The starting design is a 79-residue minibinder that lays a helix and a short strand against a bacterial regulatory protein.

Target: MLNIGYGNIVPLNRIIAIVSSDSAPIKRMIHEGQKTGKLVDATYGRKTRSVVITDSGHIVLSAFTADSLAKRADGSYNESNSRKSDD

Starting binder: MLRDLFLAFKPHFKQVKKLHRKKGMSPKELLKYFRKATRKDGLWMSRRISKRMINAIAALPGDDDDDDELLDAFIAVAA

Predicted starting complex, target first:
């Protein structure tokens, strides 16, 4: 589970990618989400620093940096299976 | 939306294919490289999707000038 702000908790297996607001295609992704009604604004009016893309096609805006969210996503390794898959 | 996401990661996908072809890096080594390289650019892709994409890239024919094959592979693994 990844907290992306304001009680928005997304299962990690539903997240495709997290993109920094500095990435070149970010404006197109946000624009498409607005047009399709699949944009979720979790910034509380603060500056958007990252975008979380889910497998449902939703785009979630976060005031957390992409690096901060990535650290939390990678640090949440205990949310995955407790068994190793190579056994 | 997947096309724009692909474009954000495309340089890294191309580098993975190059490292596989030139250095014979294993999928595990490529995945570790890919995840570290993307983090430096402010990008993160889920481990599951990254692993599937790395394996798909390793299975591609070896021509690096056909971005449509990379795009098709990404759409298939992200779907």
């Amino acid at each position: 589970m990844l907290n992306i702000g304001y009680g928005n908790i997304v299962p990690l297996n539903r997240i495709i990618a997290i993109v920094s607001s500095d990435s070149a295609p970010i404006k197109r992704m946000i624009h498409e989400g607005q047009k399709t009604g699949k944009l979720v604004d979790a910034t509380y009016g603060r500056k958007t620093r990252s975008v979380v893309i889910t497998d449902s096609g939703h785009i979630v805006l976060s005031a957390f940096t992409a690096d901060s969210l990535a650290k939390r996503a990678d640090g949440s390794y205990n949310e995955s299976n407790s068994r190793k898959s190579d056994d | 939306m997947l096309r724009d996401l692909f474009l954000a990661f495309k340089p890294h996908f191309k580098q993975v294919k190059k490292l596989h072809r030139k250095k014979g890096m294993s999928p595990k080594e490529l995945l570790k490289y890919f995840r570290k390289a993307t983090r430096k650019d402010g990008l993160w892709m889920s481990r599951r999707i990254s692993k599937r994409m790395i394996n798909a890239i390793a299975a591609l024919p070896g021509d690096d000038d056909d971005d449509d094959e990379l795009l098709d592979a990404f759409i298939a693994v992200a779907a």

On the binder's first helix, D4 forms a salt bridge with target R28, while L5 and F9 rest on target A17. The binder's stretch from G42 to S46 hydrogen-bonds, backbone to backbone, with target S20, I18 and I16. Its W44 lies among target I15, A17, I18, A70 and A73 and hydrogen-bonds to target D74. Binder R35 and R39 also pair with D74, and R39 with target D67.

All structures here are computed, so every effect on binding is a prediction. Edits always name binder residues, and the incumbent is the best design so far, initially the starting one.

Problem: Is L43→Q/W44→I/M45→Y predicted to weaken binding?

Solution: Yes, it comes out weaker. Isoleucine at 44 only grazes target I16 and A17, giving up the tryptophan's broad contact and its bond to target D74. The strand appears to slip, with Q43 taking over the backbone bond to target I18 and Y45 reaching target I15, I18 and A73. Losing the large ring is a plausible cause.

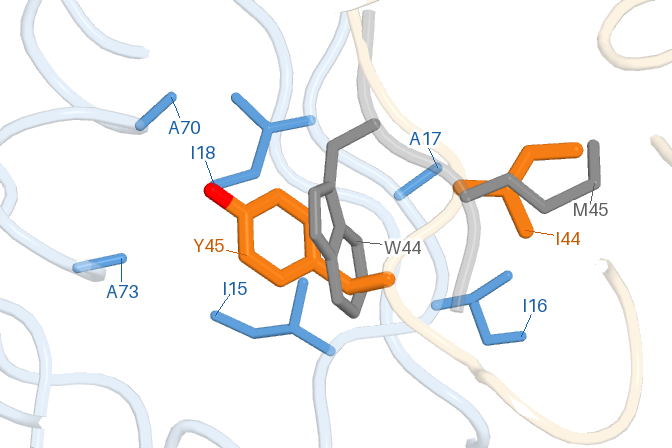
W44→I/M45→Y near target I15, I18 and A73, with the old binder laid onto the new pose, old side chains gray, new ones orange and target residues blue. The close-ups each come from a single predicted structure, whose polar contacts are dashed; a bond that most other predictions lack is treated as absent in the text.

Problem: Would the model prefer L7→F/R35→L/M45→L over the incumbent?

Solution: No, they are about level, and the incumbent stays. Binder F7 makes no lasting contact, L45 settles against target I16, and L35 loses the salt bridge to target D74. That bridge may be dispensable because binder R39 and W44 also engage D74.

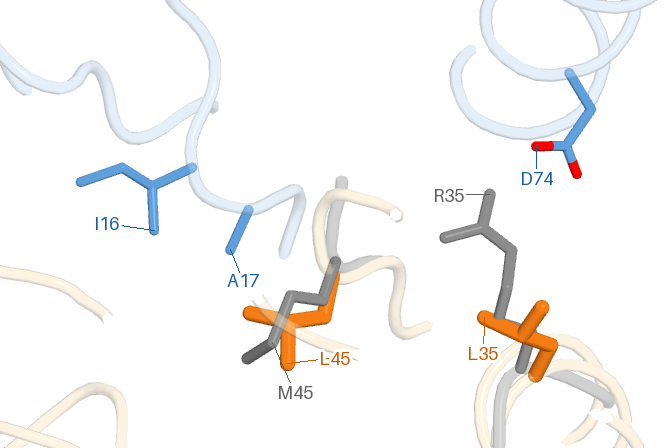
M45→L/R35→L with target I16, A17 and D74.

Problem: Is D4→H/F13→L/A79→Q predicted to bind more strongly?

Solution: Yes, and it becomes the incumbent. Aspartate at 4 paired with target R28 but sat near the like charge of target E32. Histidine lies against target R28, M29 and E32 and hydrogen-bonds to E32, so it may turn a repulsion into an attraction. Binder L13 and Q79 stay off the target, though indirect effects are possible.

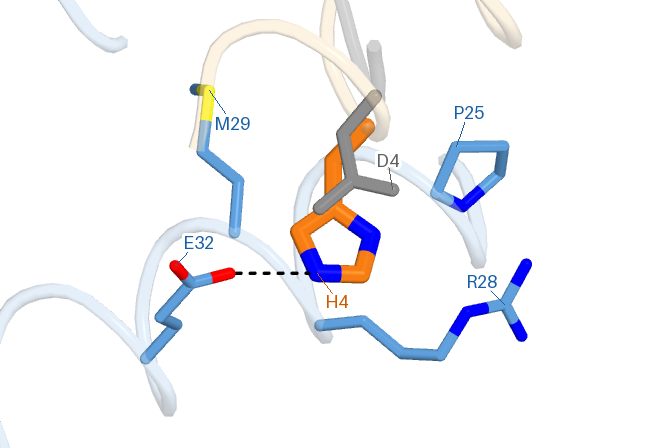
D4→H with target P25, R28, M29 and E32.

Problem: Does L7→E/S46→N/A78→V make a weaker binder in the model?

Solution: No, a stronger one, and all three edits carry forward. Asparagine keeps serine's backbone bond to target I16, rests against that residue, and adds hydrogen bonds to the backbone of target L12 and I15. Its longer amide side chain probably helps by reaching those polar groups. Binder positions 7 and 78 keep their partners, target P25 and I16 respectively.

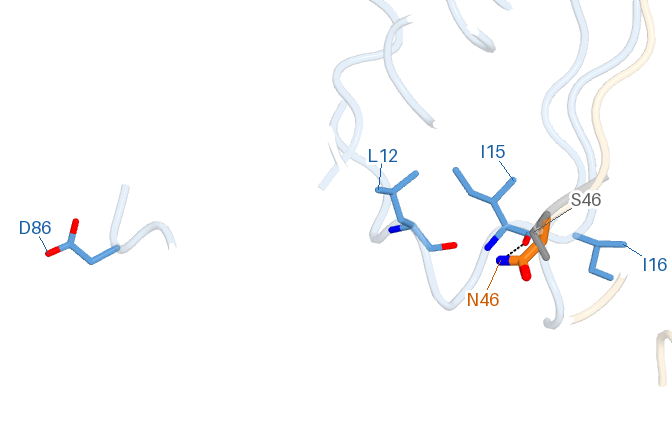
S46→N with target L12, I15 and I16.

Problem: Would L5→Y/N46→T be the predicted choice for engaging the target?

Solution: No, the incumbent is expected to bind better. Threonine keeps the backbone pairing with target I16 but loses asparagine's bonds to target L12 and I15. Tyrosine at 5 still touches target I53 but trades A17 for M29. Either edit could be responsible.

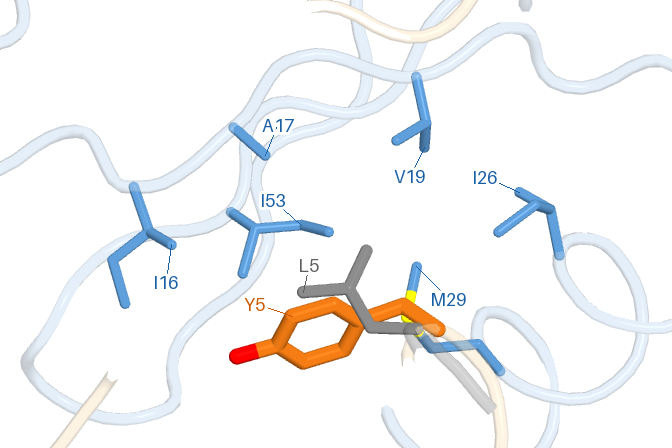
L5→Y with target A17, M29 and I53.

Problem: Is L43→M/R47→F expected to bind more tightly?

Solution: No, it appears comparable and is not kept. Methionine covers target V19 as leucine did, and phenylalanine replaces arginine against target Y77. Both sites seem to accept another side chain offering similar nonpolar contact.

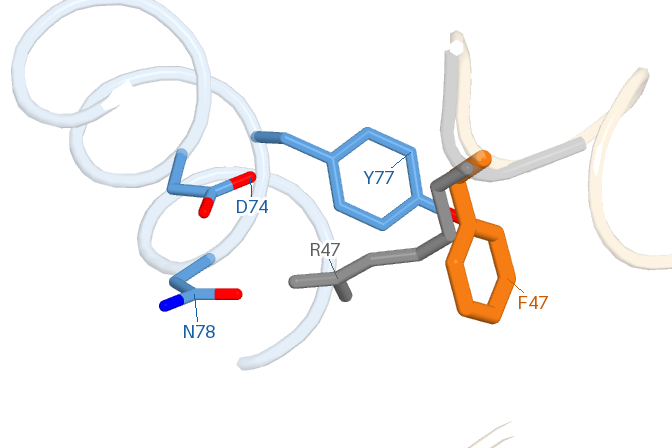
R47→F with target D74, Y77 and N78.

Problem: Does A8→I/G42→Q/R47→S lower the predicted affinity?

Solution: Yes, so it is dropped. Binder I8 touches target P25 as well as I26, while binder E7 loses P25. Binder Q42 keeps the backbone bond to target S20, and S47 still meets target Y77. These modest shifts do not clearly explain the loss.

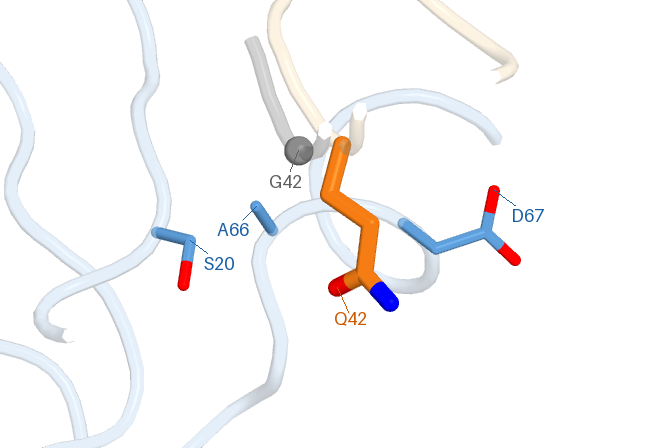
G42→Q with target S20, A66 and D67.

Problem: Would the model favor H4→D/N46→S/V78→A over the incumbent?

Solution: No, it favors the incumbent over these reversions. Aspartate regains the salt bridge to target R28 but loses the hydrogen bond to target E32. Serine forfeits the bonds to target L12 and I15, and alanine still touches target I16. This supports the three earlier edits as a group without separating them.

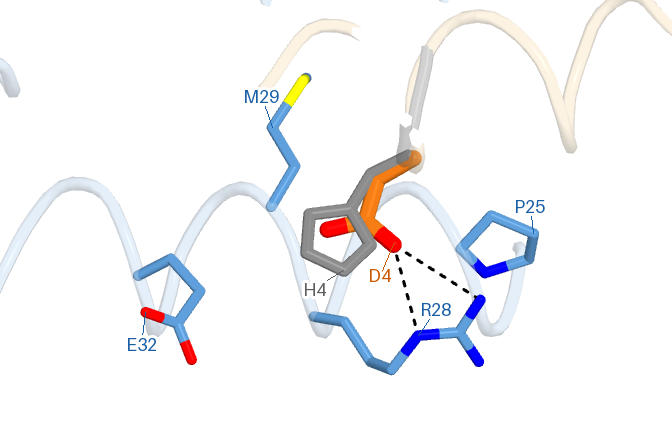
H4→D with target R28, M29 and E32.

Problem: Is L5→F/G42→A predicted to strengthen binding?

Solution: No, it appears to bind more weakly. Phenylalanine adds target V19, M29 and V51 to its neighbors, but binder E7 and A8 lose target P25 and I26, as if the ring displaced the helix. Binder A42 also loses glycine's backbone bond to target S20. A wider contact at one position need not improve the whole fit.

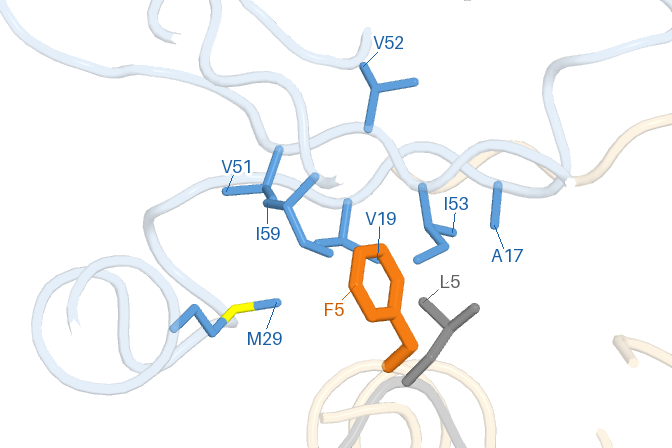
L5→F with target A17, V19, M29, V51 and I53.

Problem: Is F9→A/R39→E/L43→V expected to weaken binding?

Solution: Yes, it comes out weaker. Glutamate at 39 replaces salt bridges to target D67 and D74 with a like charge near D74. Binder A9 no longer reaches target A17 or V19, and V43 only brushes V19. Repulsion and lost hydrophobic cover may both contribute.

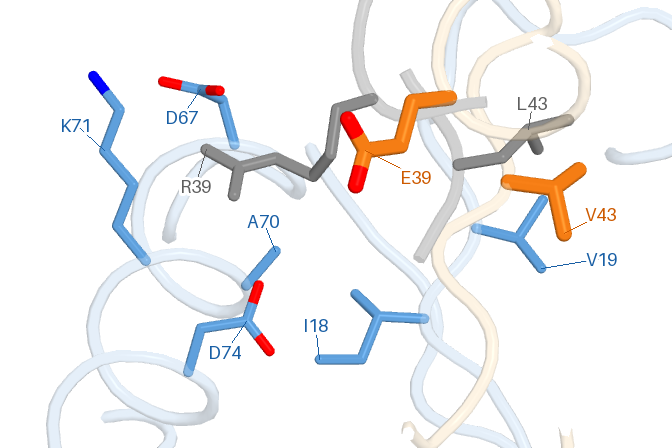
R39→E/L43→V with target V19, D67, A70 and D74.

Problem: Would L5→I/A8→S be preferred in the predictions?

Solution: No, the incumbent is modeled as the better binder. Isoleucine at 5 keeps target I53 but moves from A17 to M29. Serine at 8 makes only glancing contact with target I26, a nonpolar partner that alanine probably suits better.

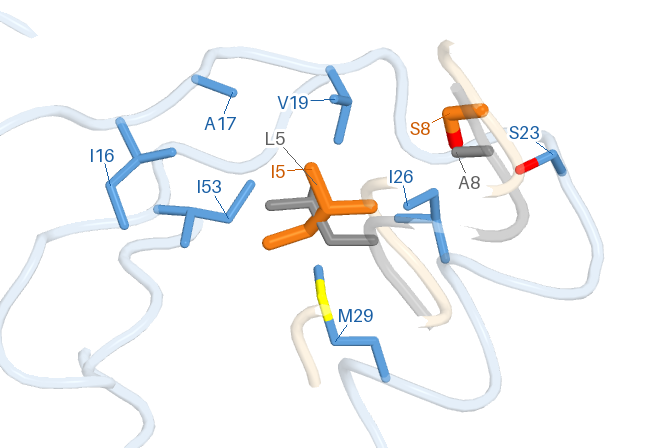
L5→I/A8→S with target A17, I26, M29 and I53.

Problem: Is N46→R/A58→I predicted to bind more strongly?

Solution: Yes, and it becomes the incumbent. Arginine gives up the bond to target L12 but keeps those to I15 and I16, lies along target N13, and forms a salt bridge with D87 at the target's acidic end. Its length and charge are the likely advantage, since binder I58 does not engage the target.

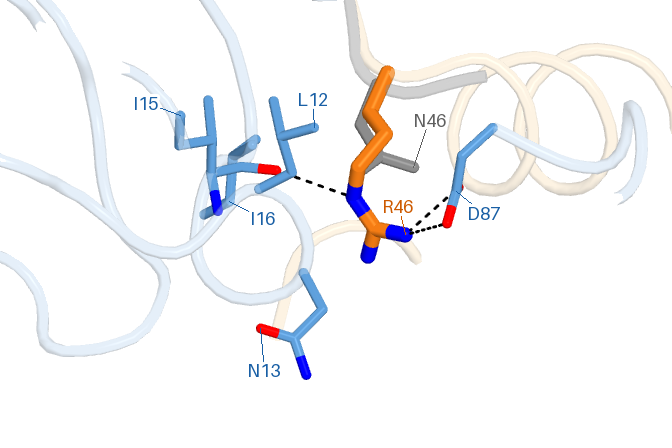
N46→R with target N13, I15, I16 and D87.

Problem: Does K51→R/N55→R/D68→E reduce the computed affinity?

Solution: No, it is essentially unchanged, and the incumbent stays. None of these positions holds a lasting contact before or after, so the added positive charge apparently finds no partner.

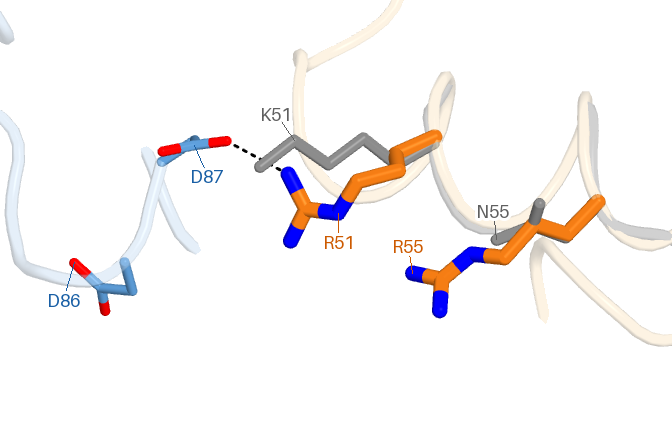
K51→R/N55→R with target D86 and D87.

Problem: Would the model choose R46→N/M53→V over the incumbent?

Solution: No, the incumbent is predicted to bind better. Asparagine retains the bonds to target I15 and I16 but loses target N13 and the D87 salt bridge. Because binder I58 remains, this strengthens the case for arginine, although M53→V could act indirectly from outside the interface.

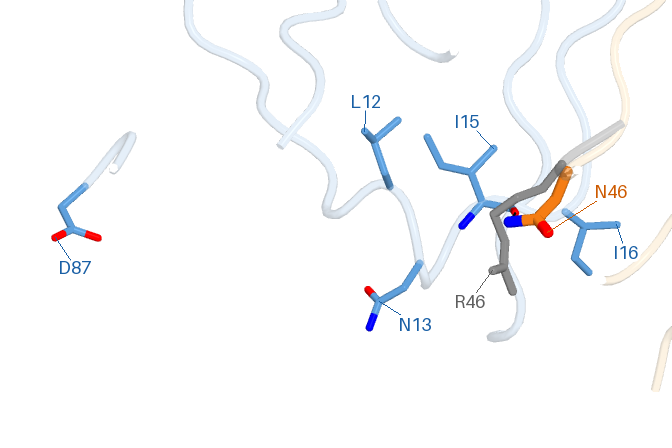
R46→N with target N13, I15, I16 and D87.

Problem: Is H4→I/M45→K expected to bind more strongly?

Solution: No, it appears to bind far more weakly. Isoleucine touches the same target residues as histidine but cannot hydrogen-bond to target E32, and binder E7, A8 and F9 each lose a contact. Lysine at 45 puts a charge beside nonpolar target I16 and A17, which it only skims, as methionine did. Either change may be costly.

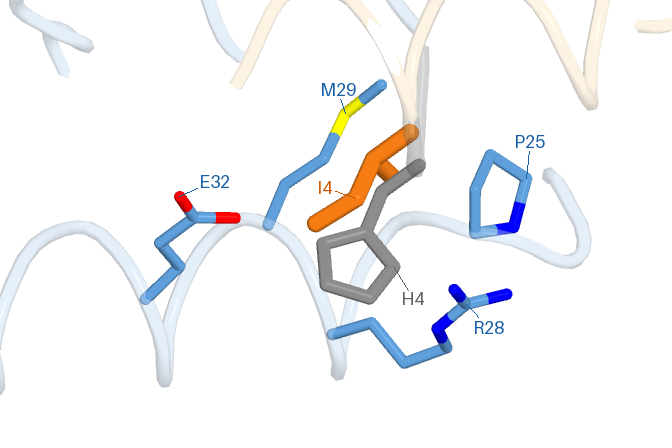
H4→I with target R28, M29 and E32.

Problem: Does L5→M/A8→F/G42→Y make a weaker binder in the model?

Solution: Yes, a far weaker one. Binder F8 spreads over target V19, S23, P25, I26 and M29, while binder F9 loses V19 and M5 trades target M29 for I16. Binder Y42 keeps the backbone bond to target S20. Crowding by the new rings is plausible, but the contacts do not establish it.

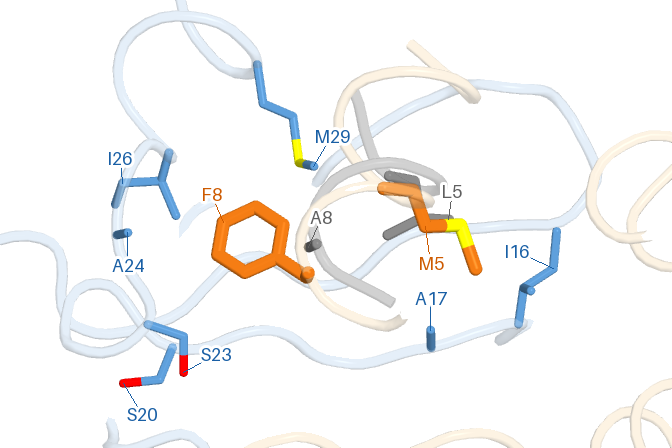
A8→F/L5→M with target I16, S23, I26 and M29.

The best design carries D4→H/L7→E/F13→L/S46→R/A58→I/A78→V/A79→Q. It is predicted to bind far better than the start, with a confidently modeled interface.

Final binder: MLRHLFEAFKPHLKQVKKLHRKKGMSPKELLKYFRKATRKDGLWMRRRISKRMINAIIALPGDDDDDDELLDAFIAVVQ

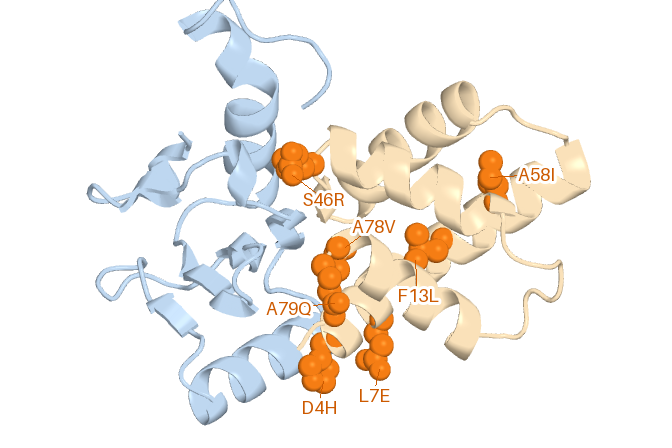
The final complex, with the target pale blue, the binder pale orange and side chains that differ from the start as orange spheres.

The predictions favor a binder strand paired with target I16, I18 and S20, with a large aromatic, W44, covering the adjacent nonpolar patch. Hydrophobic binder residues F9 and L43 cover target V19, and L5 meets target M29 and I53. The target's acids call for complementary partners: histidine at binder position 4 for E32, arginine at 39 for D67 and D74, and arginine at 46 for D87.

The predictions also favor keeping binder L5, the small A8 and G42, since every variant altering them scores worse, though always with several edits at once. With the same caution, they argue against an acid at 39, a lysine at 45, a nonpolar residue at 4, and shrinking F9 or W44.